The target was a MarR family transcriptional regulator from Cupriavidus.

Target sequence: MHAAALALGLAIQRAHAGLRLKLDDELGRRHGIGLTDFALLDHLDSSGGQSALAELMTPLGLQRSAVLKRVLTLEKIGLVARCGLGTSRSVALRPAARAVVSMARETVASICAGAATTLGPSDMDALPAALRTFAAAPGLRLA

Starting nanobody binder, numbered sequentially along the chain: QVQLQESGGGLVQAGGSLRLSCAASGNISSDDLMGWYRQAPGKEREFVAAILGTENARYADSVKGRFTISRDNAKNTVYLQMNSLKPEDTAVYYCASITYGYWGQGTQVTVSS

Computed backbone of the complex, before any changes:
């Protein structure tokens, strides 16, 4: 039981590390943003264009200070704007960010499709749901 | 409808400089994110620089420190100052209104070794 769980965790980490390296390079070259920036912008777009700062931590896998650092960088380059004060602060997409996200999604999809050719069709169908279940485990949440 | 017209491209020796201009016909909001992209033959179009307003500029890693984007809202024009040019900068350079998806026709930059 412990050996299989360890193997699963390491496999997830290795797959992420390889994908992160490739996506950071291609997103930077084609769109001038990194993978973490894309994930933040994509989450905002999927959340109606706005999200509380605290709600960005889990989707990005980052603590609040790291999320804020990314938000400040994206605000400086005109892709997001902060709204509100203090603990009720939220982050909103600016109009340019919707265009950037749309183009970046095509890049991400193309690269992921290329990587996925090494998987069988049943794995393509089953893996996203299994990974979403794993990611939602209460034991992975910060208190 | 907005049309974007690039100018200032040409042939230059490595180490040289060029200044590209992008004139917009029609009304471009000062809040429009304007940018430059480039495409070499057989390669994907790649990001070069973008500017929001006159202050907030962003650059591709490959051009940081060598290229400067600027914007003159009174003239409705965006500029790309390209210094220390290298042969790998050879491409067609496109001006874009990133926010609204308008693209210019492109201007050729060729850097000889």
């Amino acid at each position: 039981m412990h050996a299989a769980a360890l193997a699963l965790g390491l496999a997830i980490q290795r797959a992420h590390a390889g994908l992160r390296l490739k996506l950071d390079d291609e997103l930077g070259r084609r769109h001038g943003i990194g993978l973490t920036d894309f994930a933040l912008l994509d989450h905002l777009d999927s959340s109606g264009g706005q999200s509380a700062l605290a709600e960005l931590m889990t989707p990005l896998g980052l603590q609040r200070s790291a999320v804020l650092k990314r938000v400040l960088t994206l605000e400086k380059i005109g892709l997001v704007a902060r709204c509100g004060l203090g603990t009720s602060r939220s982050v909103a997409l600016r109009p340019a960010a919707r265009a950037v996200v749309s183009m970046a999604r095509e890049t991400v999809a193309s690269i992921c499709a290329g990587a996925a050719t090494t998987l069988g069709p049943s794995d393509m169908d089953a893996l996203p749901a299994a990974l979403r279940t794993f990611a939602a485990a209460p034991g992975l949440r910060l208190a | 409808q907005v049309q974007l017209q690039e100018s200032g491209g040409g042939l230059v020796q490595a180490g040289g400089s060029l200044r590209l201009s992008c004139a917009a016909s029609g009304n471009i909001s000062s809040d429009d994110l304007m940018g430059w992209y480039r495409q070499a033959p057989g390669k994907e179009r790649e990001f070069v620089a973008a500017i929001l307003g006159t202050e907030n500029a962003r650059y591709a890693d490959s051009v940081k420190g060598r290229f400067t984007i600027s914007r003159d809202n009174a003239k409705n024009t965006v500029y790309l100052q390209m210094n220390s040019l290298k042969p790998e900068d050879t491409a067609v350079y496109y001006c874009a209104s990133i926010t609204y998806g308008y693209w210019g026709q492109g201007t050729q930059v060729t850097v000889s070794s």

Every structure and every change in binding described here came from computational prediction, and none was measured.

The first candidate carried A57P, in the binder's CDR2, and was predicted to be neutral. A57 had only grazed target I77, and the proline made no consistent contact with the target. Proline restricts the backbone, but the loop apparently accommodated it, and there was little contact to lose. The starting design remained the parent sequence.

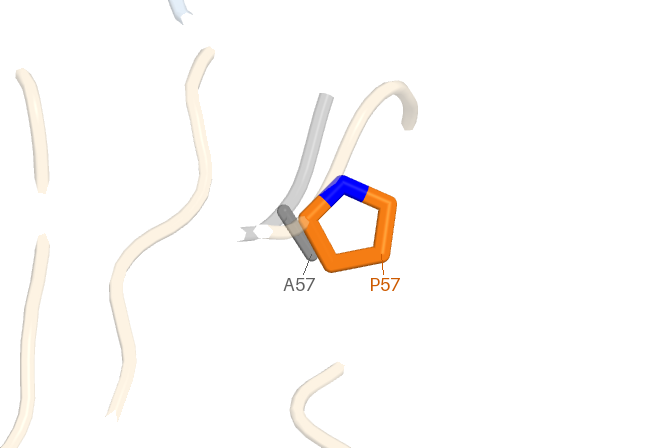
A57P in close-up, with the old side chain in gray and the new one in orange; target residues, blue in these views, are too distant to be drawn here. Here and below, any dashes link polar atoms that lie close in one sampled model; the description keeps to bonds found in a majority of the models.

I98Y, in CDR3, was predicted to impair binding severely. The isoleucine had sat in light contact with A99, V100 and M103 on a target helix, and with tyrosine the complex could not be modelled confidently. A compact, branched side chain may fit beside this nonpolar patch in a way that a long aromatic one cannot. The mutation was dropped.

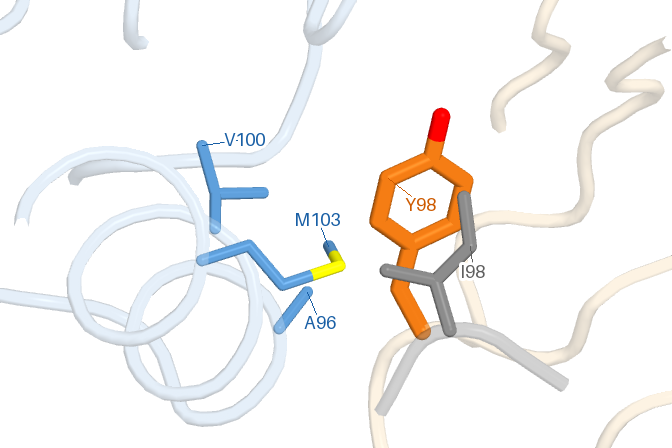
I98Y with target A96, V100 and M103.

Y100N, also in CDR3, was predicted to be deleterious and was not kept. Neither the binder's tyrosine nor the asparagine that replaced it touched the target consistently, so the contacts did not explain the result. An effect on the shape of the loop was possible.

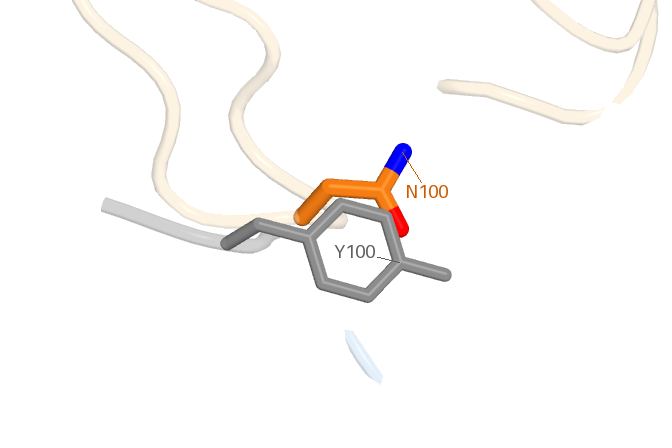
Y100N, with no target residue near enough to be drawn.

The next candidate, N56D in CDR2, was predicted to be highly damaging. N56 had rested against target K76, whereas the aspartate hardly reached it, and binder R58 also lost its hydrogen bond to the backbone of target H31. A negative charge near a lysine might look attractive, but no salt bridge appeared. K76 lies near the end of a helix, where exposed backbone carbonyls may suit an amide, which can donate hydrogen bonds, better than a carboxylate. N56 was retained.

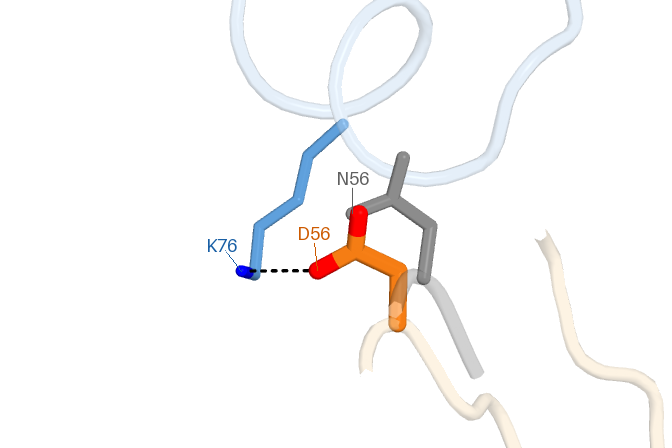
N56D with target K76.

R58Y, in CDR2, was predicted to improve binding. The arginine had hydrogen-bonded to the backbone of target H31 and G32 while lying against G32 and I77. Tyrosine gave up those hydrogen bonds but kept the packing on both residues. Glycine leaves the backbone exposed, and a flat ring probably covered this surface and the neighboring isoleucine better than a flexible, charged chain did. The R58Y design became the parent sequence.

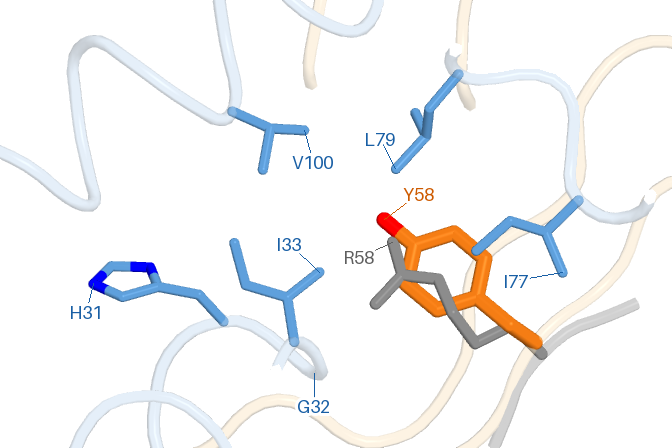
R58Y with target H31, G32, I33, I77, L79 and V100.

On this new background, A57F in CDR2 was predicted to impair binding. Like the alanine, the phenylalanine only brushed target I77, so the extra bulk brought no useful packing. Binder N56 gained a hydrogen bond to the backbone of target K76, which left the decline without a clear explanation in the contacts. A57 stayed.

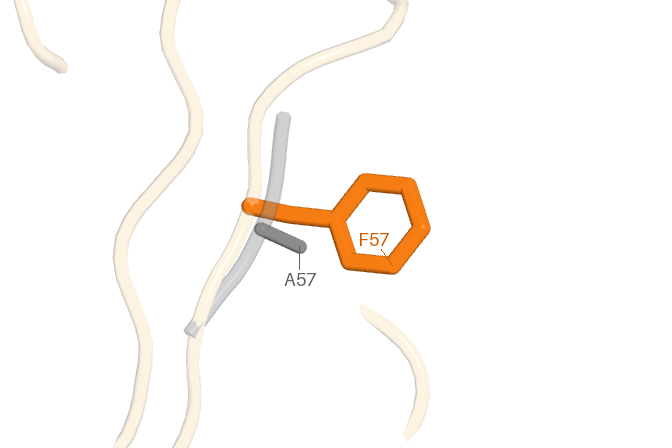
A57F, with no target residue within drawing distance.

Y58F was predicted to be strongly deleterious. The binder's tyrosine had covered target G32 and I77, but the phenylalanine candidate yielded no reliable binding arrangement. Only a hydroxyl had been removed, and no hydrogen bond to the target had been seen for that group, so the contacts could not account for an effect this large. The parent sequence kept Y58.

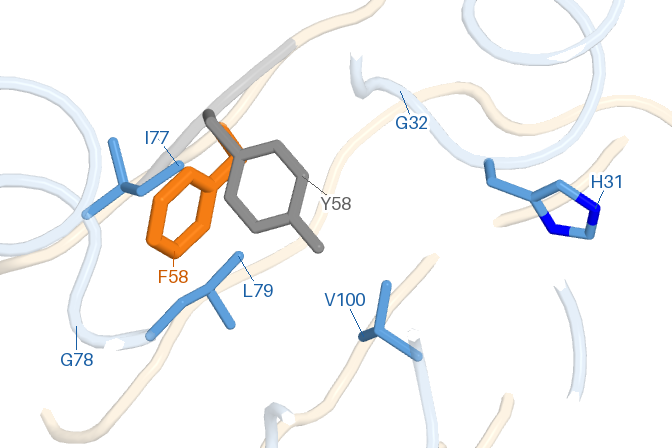
Y58F laid onto the parent sequence's pose, with target H31, G32, I77, G78, L79 and V100.

The prediction for L52V, in CDR2, was that it would be damaging. Leucine had packed against target G78, and valine touched both G78 and A96, while binder N56 gained a hydrogen bond to the K76 backbone. However, binder L33 lost its contact with target A96, and framework residue E44 no longer packed against target R30. The shorter side chain may have let the binder settle differently, at a cost elsewhere in the interface. The mutation was set aside.

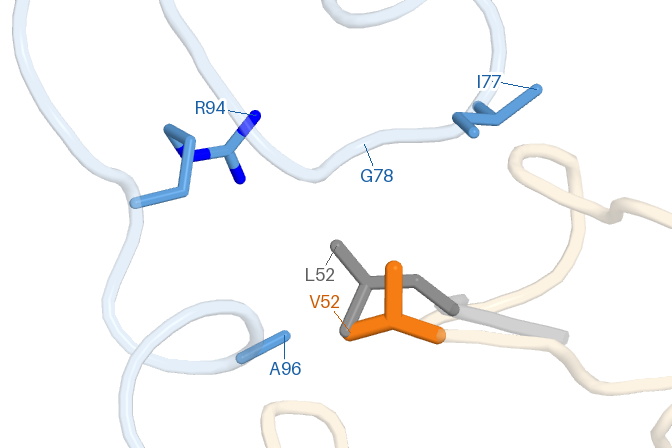
L52V with target I77, G78, R94 and A96.

I98L, in CDR3, was predicted to impair binding sharply. The light contacts of isoleucine with target A99, V100 and M103 gave way to a complex that could not be placed with confidence. Leucine has the same size and a similar hydrophobicity, so bulk alone could not explain both this result and I98Y. Both replacements lacked isoleucine's branch at the beta carbon, which may have mattered for the local fit or for the conformation of CDR3. I98 was left in place.

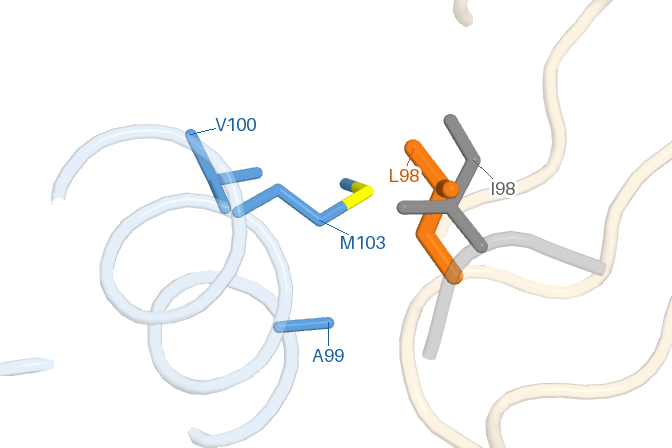
I98L with target A99, V100 and M103.

In CDR1, L33F was predicted to be very damaging and was discarded. L33 had leaned on target A96, and no dependable pose emerged with phenylalanine. An alanine on a helix allows a partner to approach closely, and the larger, rigid ring may not have fitted the space that leucine occupied.

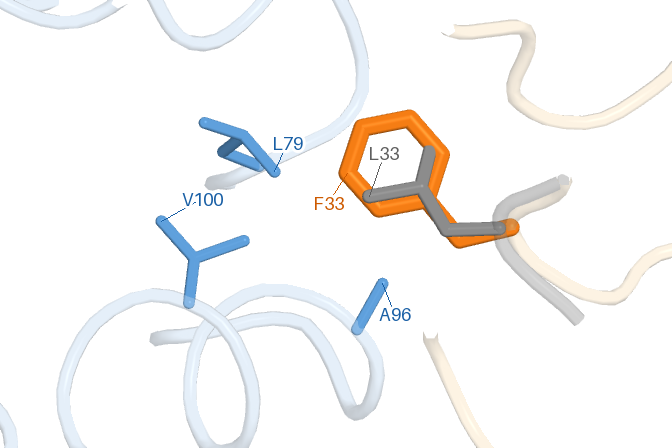
L33F laid onto the parent sequence's pose, with target L79, A96 and V100.

Y58A was predicted to be deleterious. Where the binder's tyrosine had spanned target G32 and I77, alanine reached only I77, and framework residue F47 lost its packing on target R30. This was consistent with a ring at position 58 helping to seat the binder over the G32 loop. Still, alanine had fared less badly than phenylalanine, so ring packing could not explain everything at this position. Y58 was again retained.

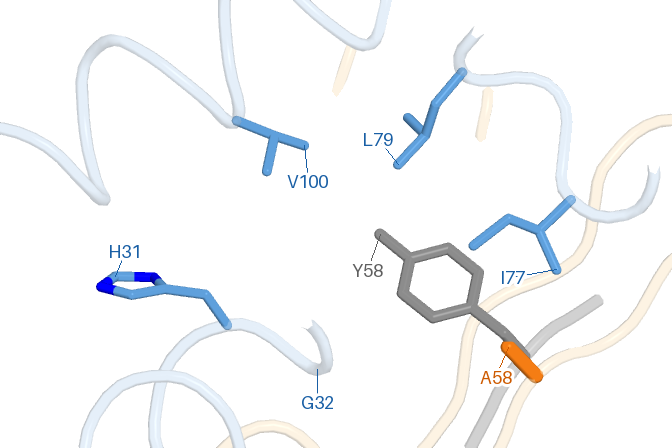
Y58A with target H31, G32, I77, L79 and V100.

D31F, in CDR1, was predicted to impair binding greatly. In the parent sequence, D31 formed a salt bridge with target R94, and with phenylalanine the placement of the binder became uncertain. The likely cost was the loss of the charge pair, although the added bulk could also have contributed. The mutation was not carried forward.

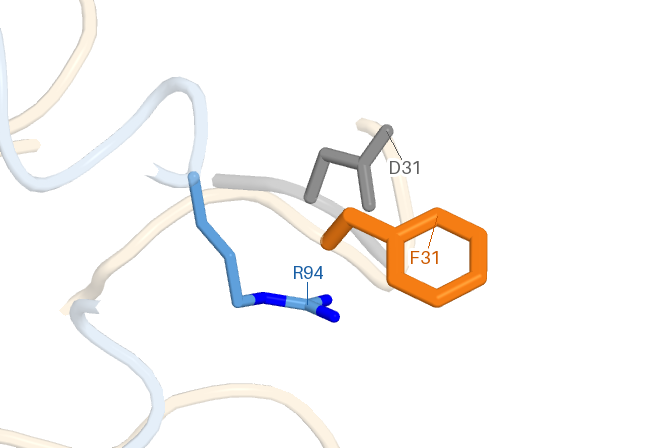
D31F laid onto the parent sequence's pose, with target R94.

L52W, in CDR2, was predicted to be advantageous. Of the target's residues, leucine had packed only on G78, while tryptophan extended across K76, I77, G78 and R94. The broad indole ring probably suited the exposed backbone at the glycine and the long lysine and arginine side chains around it. Binder N56 also gained a hydrogen bond to the K76 backbone, but that bond had appeared with the unfavorable A57F and L52V too, so the wider packing was the likelier source of the gain. R58Y+L52W became the parent sequence.

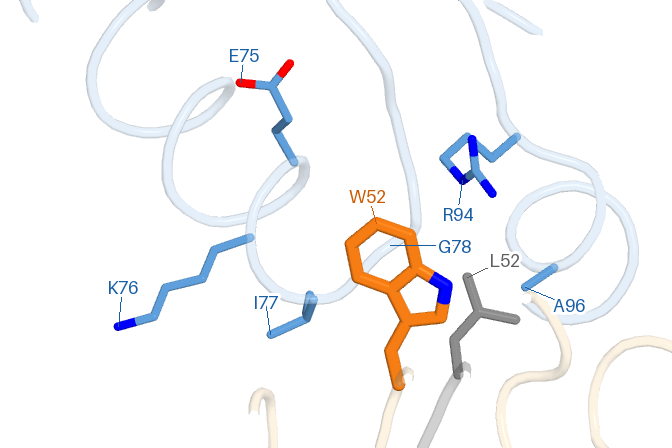
L52W with target E75, K76, I77, G78, R94 and A96.

W52S was predicted to be severely deleterious. Serine made only glancing contact with target K76, I77 and G78 and did not reach R94. Farther away, framework residue E46 lost its salt bridge with target R29. As with valine, a small side chain at position 52 came with losses elsewhere, suggesting that filling this site steadied the whole interface. W52 was kept.

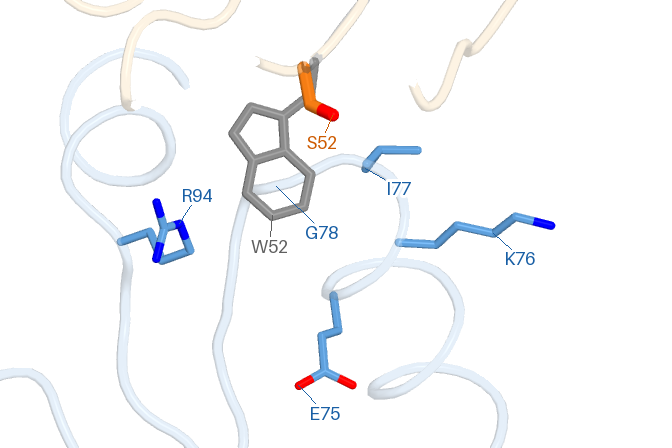
W52S with target E75, K76, I77, G78 and R94.

D31W, in CDR1, was predicted to be highly damaging and was passed over. It removed the aspartate that paired with target R94, and no convincing complex was obtained. Tryptophan can stack against arginine, and binder W52 already lay against this one, but at position 31 an aromatic ring did not appear to substitute for a negative charge.

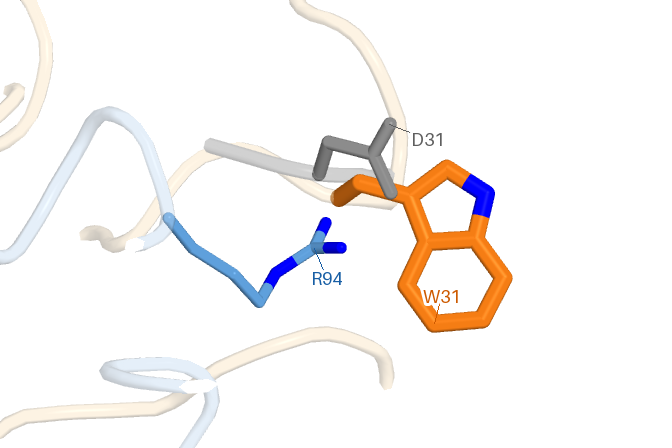
D31W laid onto the parent sequence's pose, with target R94.

At the same position, D31S was predicted to impair binding drastically. The carboxylate that had bridged to target R94 was gone, and the pose was again unreliable. Serine is small and polar, so crowding was an unlikely cause. All three replacements had removed the negative charge, which pointed to the salt bridge as the important feature. D31 remained.

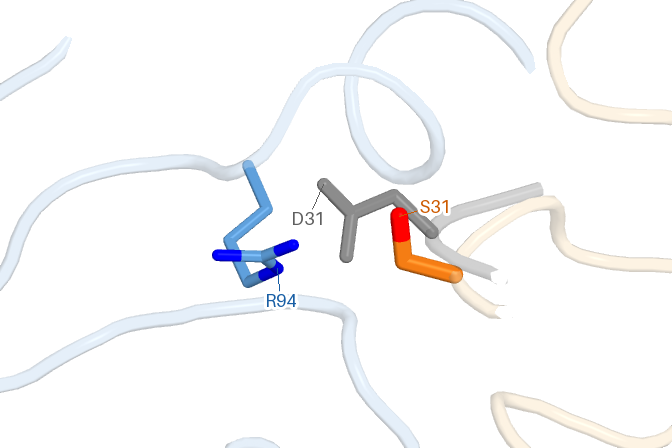
D31S laid onto the parent sequence's pose, with target R94.

Y58F, now made in the parent sequence containing W52, was predicted to be tolerated, with essentially no change in binding. Phenylalanine lay against target G32 and I77 just as tyrosine had, so the hydroxyl appeared dispensable here. The same mutation had been strongly deleterious alongside L52. The broader contacts of W52 may have held the binder in place well enough to absorb the change, a reminder that a substitution's outcome can depend on its background. With no gain, the parent sequence kept Y58.

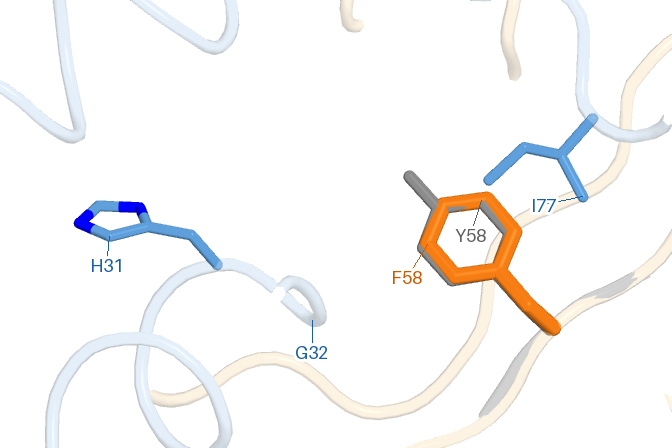
Y58F with target H31, G32 and I77.

The best design overall was R58Y+L52W. It was predicted to bind far better than the starting nanobody, and its interface was modelled with confidence.

Final sequence: QVQLQESGGGLVQAGGSLRLSCAASGNISSDDLMGWYRQAPGKEREFVAAIWGTENAYYADSVKGRFTISRDNAKNTVYLQMNSLKPEDTAVYYCASITYGYWGQGTQVTVSS

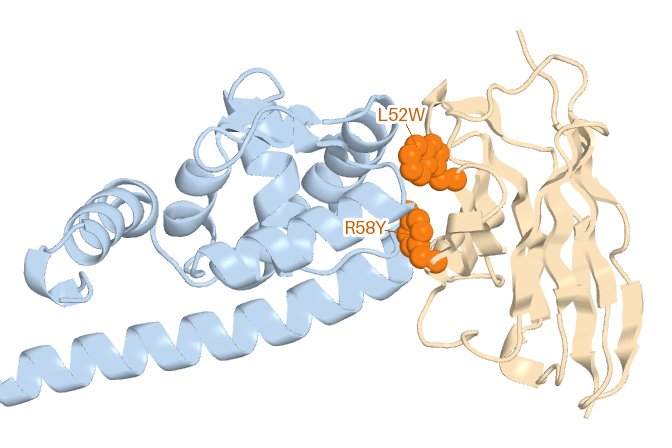
The whole final complex, with the target in pale blue, the binder in pale orange and the side chains that differ from the start as orange spheres.

For this target, the predictions favored aromatic side chains in CDR2 lying over two exposed glycines. Binder position 52 did best with tryptophan, spanning target K76, I77, G78 and R94. Position 58 did best with a ring over target G32 and I77, and tyrosine was the safer choice because phenylalanine was tolerated only alongside W52. Between these positions, the neutral amide of binder N56 packed on target K76 and hydrogen-bonded to its backbone.

The models also favored acidic partners for the target's arginines. Binder D31 paired with R94 and accepted none of the replacements tried, while framework residues E44 and E46 paired with R30 and R29, respectively. Binder F47 lay against target R30, H31 and G32 and made a backbone hydrogen bond to R29, and binder T99 rested on target P95 and A96. E44, E46, F47 and T99 were never mutated, so their roles were inferred from contacts alone. Beside the target helix running from A96 to M103, the preference was for aliphatic side chains of a particular shape, leucine at binder position 33 and isoleucine at 98.

On the binder, the predictions argued against removing the charge at 31, adding a negative charge at 56, shrinking 52 or 58, and placing aromatic rings at 33, 57 or 98. Even the conservative I98L was strongly disfavored, and Y100 was better left in place despite having no consistent contact with the target.